# A nanobody against a helical face of a DUF4890 protein

The surface this binder covers is helical, with small and nonpolar side chains set among glutamines, lysines and glutamates. It belongs to a DUF4890 domain-containing protein from Bacteroidota. Every structure and binding effect described here is computed, and none has been measured.

Target sequence: MKKIMILVLVFGTTFGFSQQREQRNEARKAMLQERQNLTAEQKAELSTKKLALQLDLTEAQQKSVYQVQLEMAKTREINMKDRKANADKTDFYHKANTRLDHQMAHQEKMKAILSEKQYALWKENMGKRKRGKAKGIRNNN

Starting nanobody: QVQLVESGGGLVQAGGSLRLSCAASGFTVSTNLMAWYRQAPGKEREWVAAILYSDAIIKYADSVKGRFTISRDNAKNTVYLQMNSLKPEDTAVYYCYVLRSRRYWGQGTQVTVSA

Modelled complex:
């Protein structure tokens, strides 16, 4: 009887800790899955708000930037599907050239929307993000 | 399958007007950067006017401000260039332009302004 009570008590406390850890892991997994499940529209809205804060965008600029960001988010979705369905991995030059073409077009669109000062700041922020590259590290200065 | 087809060019006397049309297919004009460029004989292609996205940020080259108006008709997926008070120096081939993942050009339409 005392041995059974000790086992039940130990099992109960171990089960309690395991259940709480599993609940935290499930909450974290659900949060990560929610971020991965954002629509192209939601991604564009969030990135546009971030740029609006960083660059002091006017209302008209925000609407135009939203369309640029939406186009980029939709292009990323298509590229992700193509990568899964069609392993075009052996053509590194073509993939790299296409990616750079998209980046150059994106810069041209931003230059058309932004003032010279805003564009310069936007370009600077992009450079800081690239230099501060380690997974999960961002430089907001 | 991006296509841009210009029309509405021709011969006109100085002071006259023309309306250029650019019928687009393979994309939606209201959600893209659309522009008109022109190229006079012996000169480089130069920007004329642009209409940006849904909010109509509209920009003009200084040489055409007050005379030219860019617009679009979303139902027809078409961009227009209304050209008023035309001058001989406006004589050029006019090109419709869209910027997507890369630059796309129409075939061009000739505008000739006689003195």
């Amino acid at each position: 009887m005392k041995k059974i009570m000790i086992l039940v008590l130990v099992f109960g406390t171990t089960f309690g800790f395991s259940q709480q850890r599993e609940q935290r892991n499930e909450a974290r997994k659900a949060m990560l899955q929610e971020r991965q499940n954002l629509t192209a529209e939601q991604k564009a809205e969030l990135s546009t708000k971030k740029l609006a804060l960083q660059l002091d965008l006017t209302e008209a600029q925000q609407k135009s930037v939203y369309q640029v960001q939406l186009e980029m988010a939709k292009t990323r979705e298509i590229n992700m599907k193509d990568r899964k369905a069609n392993a075009d991995k052996t053509d590194f030059y073509h993939k790299a050239n296409t990616r750079l073409d998209h980046q150059m077009a994106h810069q041209e669109k931003m230059k058309a929307i932004l003032s010279e000062k805003q564009y310069a700041l936007w370009k600077e922020n992009m450079g800081k993000r690239k230099r501060g590259k380690a997974k999960g590290i961002r430089n907001n200065n | 399958q991006v296509q841009l087809v210009e029309s509405g060019g021709g011969l006109v006397q100085a002071g006259g007007s023309l309306r250029l049309s650019c019928a687009a297919s393979g994309f939606t004009v209201s959600t893209n950067l659309m522009a008109w460029y022109r190229q006079a004989p012996g000169k480089e292609r130069e920007w004329v006017a642009a209409i940006l996205y849904s909010d109509a940020i509209i920009k003009y080259a200084d040489s055409v401000k007050g005379r030219f108006t860019i617009s679009r008709d979303n139902a027809k997926n078409t961009v227009y260039l209304q050209m008023n008070s035309l001058k001989p120096e406006d004589t050029a081939v006019y090109y419709c332009y869209v910027l997507r993942s890369r630059r796309y050009w129409g075939q061009g339409t000739q505008v000739t302004v006689s003195a």

Residues are numbered sequentially along each chain, without an antibody numbering scheme. Each round mutates the binder and compares it with the parent sequence, the best design up to that point.

## CDR1 and neighboring CDR2

Is T31H, in CDR1, worth making?

Result: Probably not, as binding is predicted to fall. T31 only grazes target Q67, and with histidine the model finds no convincing placement for the binder. So faint a starting contact does little to explain the loss. The parent sequence stays.

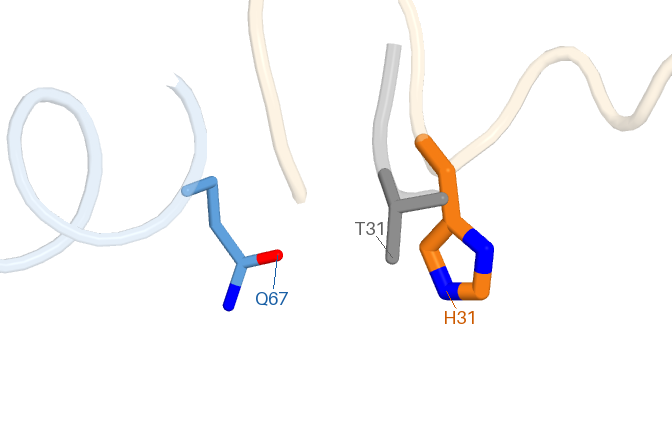
T31H near target Q67, with the old side chain in gray, the new one in orange and the target in blue. The close-ups each come from a single predicted structure, whose polar contacts are dashed; the text follows the consensus of the predictions, so the two can differ.

Can we order N32Y without worrying about losing binding?

Result: No, predicted binding drops. N32, also in CDR1, brushes target E71, while the tyrosine variant has no reliable pose. The ring may be too bulky here, and we keep asparagine.

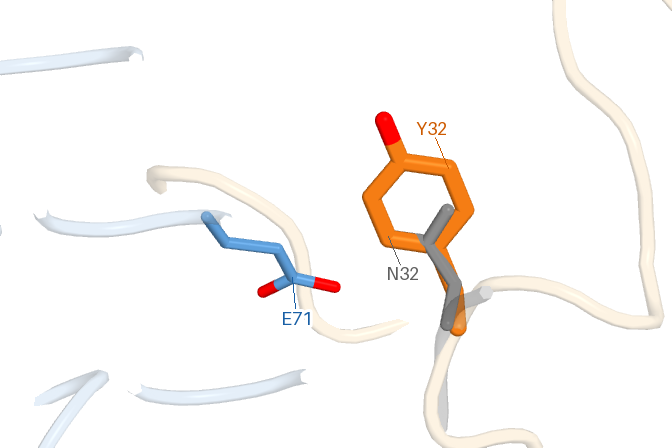
N32Y beside target E71.

Is binding better after T31I and L52M together?

Result: No, it is predicted to be worse. T31 skims target Q67, and L52 in CDR2 rests against target A112 and I113. The double mutant cannot be placed with confidence. Flexible methionine might fit that nonpolar spot less well, but we cannot separate the two mutations, and both are dropped.

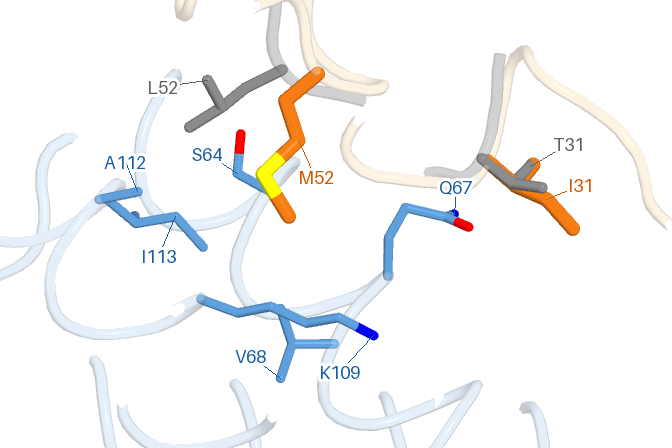
T31I and L52M, with target Q67, A112 and I113 among the residues drawn.

## CDR2 and CDR1 along the A60 to E71 helix

Is there a case for I57L in CDR2?

Result: Probably, yes. A gain in binding is predicted. Isoleucine lies against target A60 and Q61, and leucine keeps both while reaching target I113. Leucine branches one carbon farther from the backbone, which may help it span the two stretches of target. L57 joins the parent sequence.

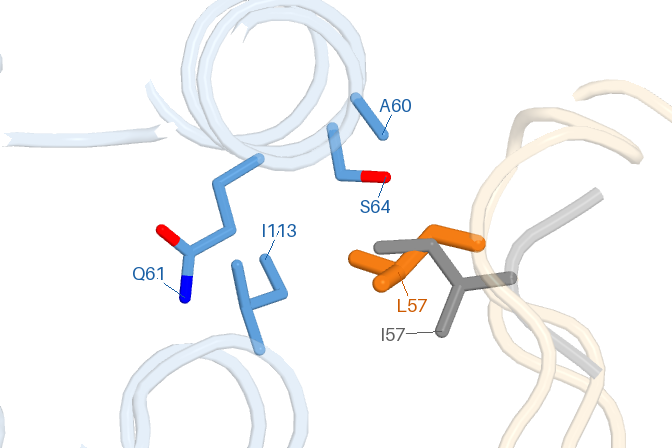
I57L among target A60, Q61, S64 and I113.

Can we make Y53L without putting binding at risk?

Result: No, a large drop is predicted. Y53 of CDR2 covers target S64, Q67, V68 and I113, and the leucine variant has no dependable pose. This parent sequence seems to rely on the broad ring, so tyrosine stays.

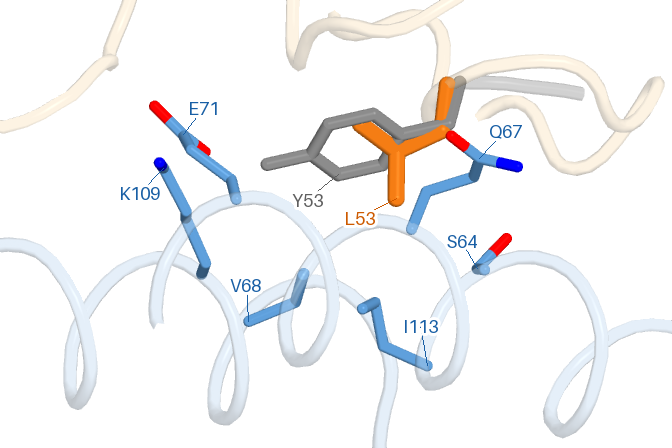
Y53L facing target S64, Q67, V68 and I113.

Does T31H improve binding now that L57 is present?

Result: No, predicted binding is about the same. T31 has no consistent contact in this parent sequence, and histidine merely brushes target Q67 and E71. A mutation that was costly earlier is tolerated here, but it is not carried forward.

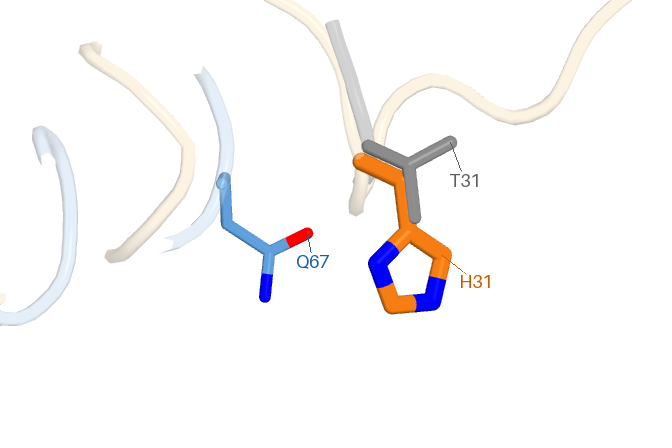
T31H beside target Q67.

Would L57Y be worthwhile?

Result: Probably not, since binding is predicted to fall sharply. Leucine fits against target A60, Q61 and I113, whereas tyrosine leaves the binder's placement uncertain. The space probably cannot take a rigid aromatic ring. L57 remains.

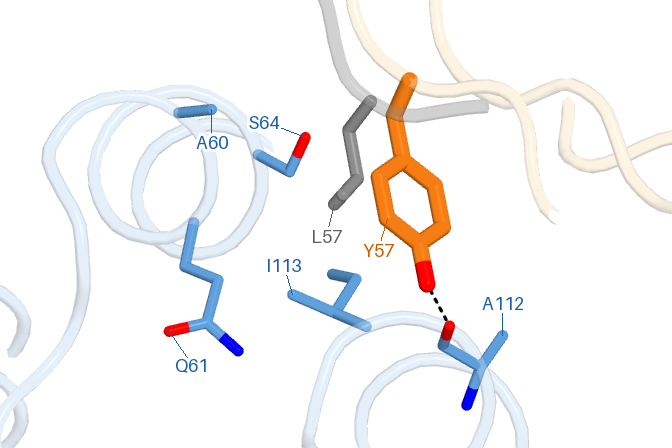
L57Y near target A60, Q61 and I113.

Is A56D, in CDR2, safe to order?

Result: Yes, predicted binding improves greatly. Alanine hardly reaches target A60. Aspartate sits against it and forms a salt bridge with target K63, while the binder's Y53 gains packing and a hydrogen bond with target E71. The charge pair plausibly anchors the loop and settles its neighbors. D56 enters the parent sequence.

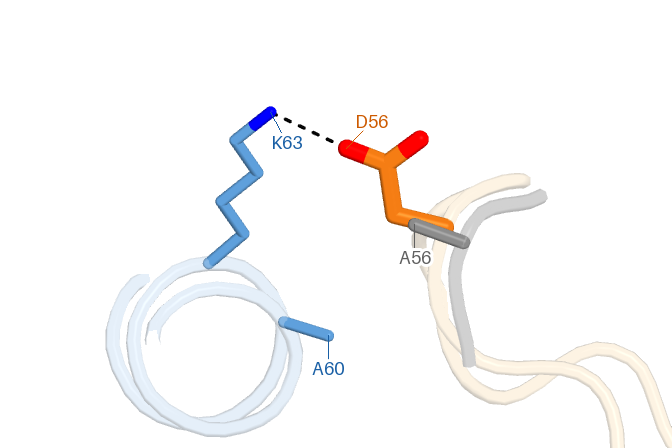
A56D with target A60 and K63.

Is binding better if we go back with L57I?

Result: No, it is predicted to be far worse. Isoleucine holds target A60 and Q61 but loses I113. The binder's L52 also loses a backbone hydrogen bond to target S64, and Y53 lets go of target E71. Leucine's reach appears to help seat the whole loop, so we keep it.

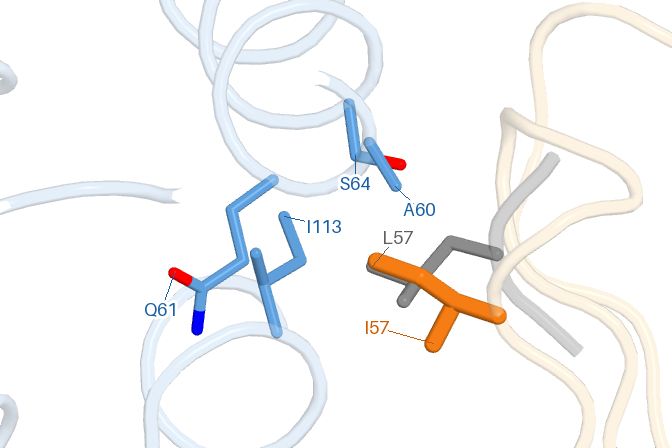
L57I among target A60, Q61, S64 and I113.

## CDR3 and the helix around E108

Is Y97N worth a try?

Result: Not for binding, where little change is expected. Y97 hydrogen-bonds to target E108, and the shorter asparagine makes no lasting contact. That bond seems dispensable, perhaps because the binder's R103 also pairs with E108. The parent sequence is unchanged.

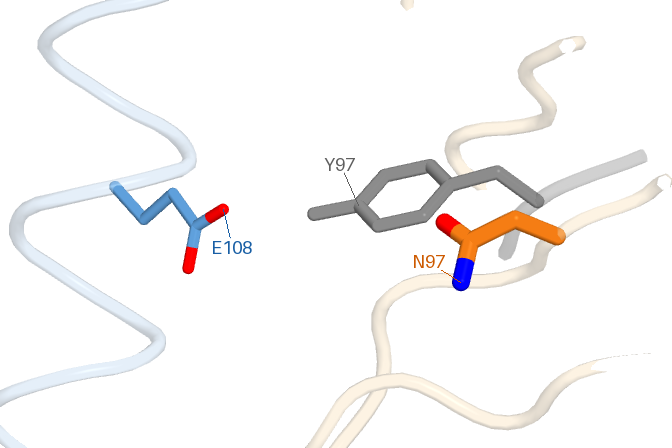
Y97N opposite target E108.

Can we order S101T without fear of weaker binding?

Result: Yes, predicted binding holds about steady. Serine lightly touches target D101, H102 and A105, while threonine, with its extra methyl group, settles against H102. That small contact brings no evident advantage, and S101 stays.

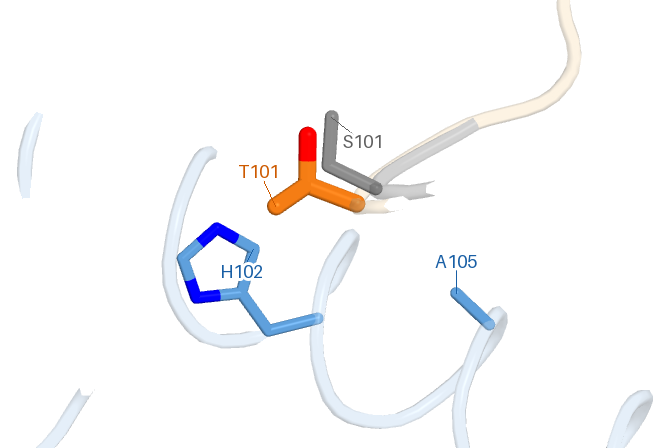
S101T near target H102 and A105.

Is binding better after L99D, or not?

Result: It is predicted to be much worse. L99 leans on target E108 and K109, and the aspartate variant yields no trustworthy pose. A nearby lysine does not guarantee a salt bridge. Aspartate gives up nonpolar surface and may be repelled by E108, so leucine is retained.

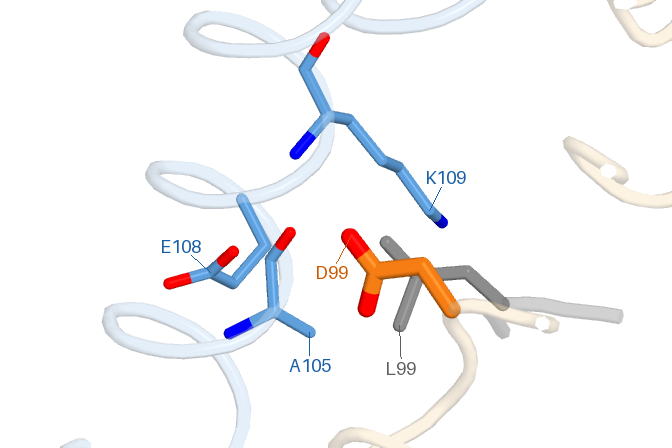
L99D against target A105, E108 and K109.

## The loops facing K63 to V68

Is Y53F worth making?

Result: Probably not, with a steep fall in binding predicted. Tyrosine contacts target S64, Q67, V68, E71 and I113, hydrogen-bonding to E71. Phenylalanine lacks the hydroxyl and lies against S64, V68 and K109, and the binder's L52 loses its backbone bond to S64. The hydroxyl may hold a ring of this size in position. Y53 stays.

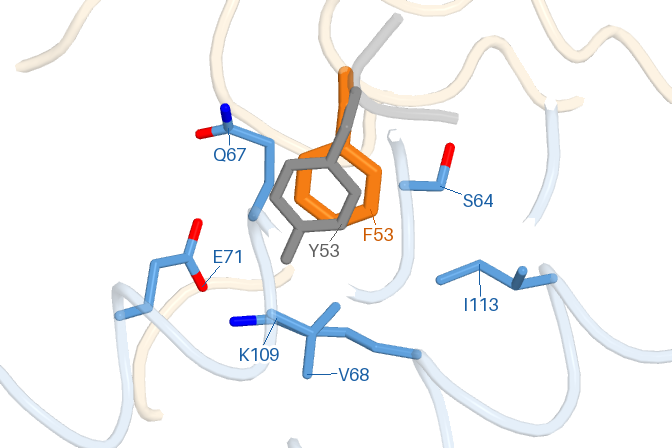
Y53F with target S64, Q67, V68, E71, K109 and I113.

Can we order T31H and Y53L together without losing binding?

Result: Yes, binding is predicted to improve. Where T31 only grazes target E71, H31 rests on target Q67. L53 keeps Q67 and V68 but gives up tyrosine's other contacts, including the hydrogen bond to E71. Meanwhile the binder's S54 closes onto target K63 and S64, and D56 adds packing against K63.

A smaller residue at 53 may let the loop sit closer once D56 anchors it. Neither mutation has been tried alone alongside D56, so the credit goes to the pair, and both enter the parent sequence.

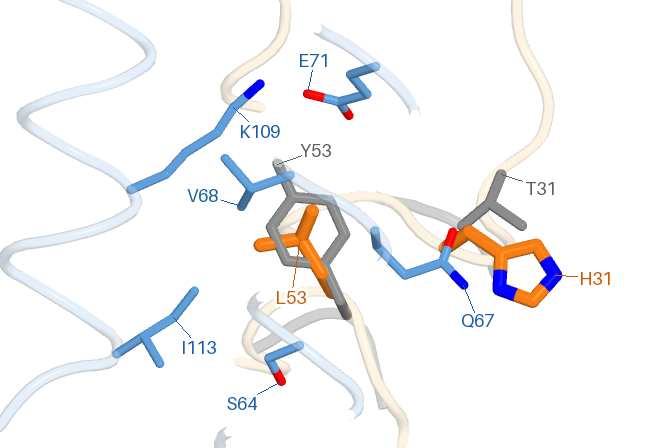
T31H and Y53L, with target S64, Q67, V68 and E71 among the residues drawn.

Does S54D, in CDR2, make binding better?

Result: No, it is predicted to be far worse. Serine nestles against target K63 and S64, and with aspartate no credible pose emerges. The larger, charged group may crowd this spot or repel the binder's own D56. We keep S54.

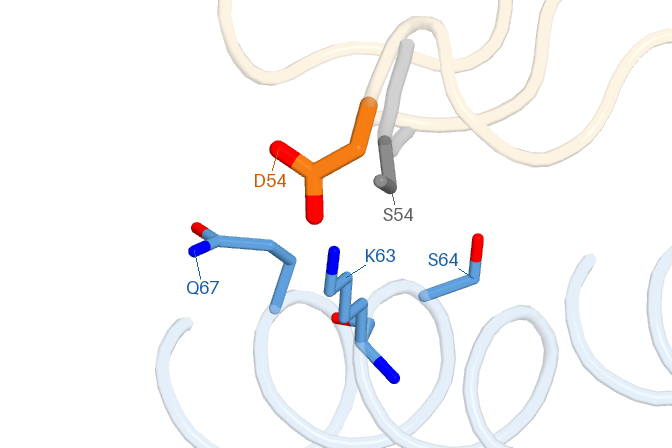
S54D beside target K63, S64 and Q67.

## The whole interface

The best design carries T31H, Y53L, A56D and I57L. It is predicted to bind far better than the starting nanobody, with moderate confidence in the modelled interface.

Final nanobody: QVQLVESGGGLVQAGGSLRLSCAASGFTVSHNLMAWYRQAPGKEREWVAAILLSDDLIKYADSVKGRFTISRDNAKNTVYLQMNSLKPEDTAVYYCYVLRSRRYWGQGTQVTVSA

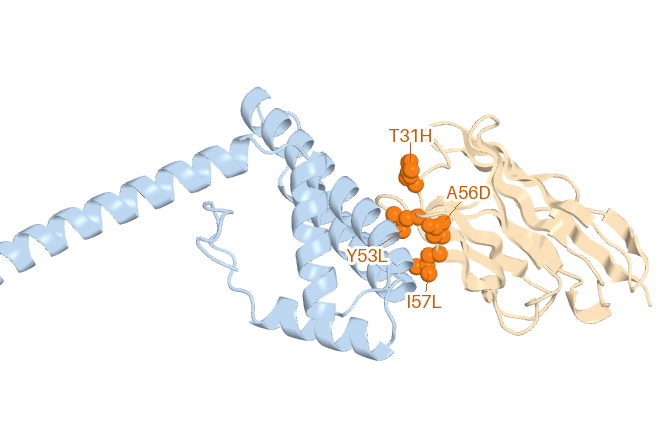
The final complex, with the target in pale blue, the binder in pale orange and the side chains that differ from the start as orange spheres.

What does this target want? The predictions favor a closely fitted CDR2, with aspartate at 56 for target K63, leucine at 57 reaching target I113, and serine at 54 against target K63 and S64. L52 supplies nonpolar packing on target A112 and I113. With D56 present, they favor H31 and L53 as a pair over target Q67 and V68, although neither helps alone in earlier backgrounds.

In CDR3, they favor keeping nonpolar L99 against target E108 and K109, while 97 and 101 each tolerate the substitution tried. The binder's L33, K59, R100 and R103 also make contacts but remain untested.

The predictions argue against tyrosine at 32 or 57, isoleucine at 57, phenylalanine at 53, and aspartate at 54 or 99. An acid is favored where it can reach a lysine without spoiling the packing around it.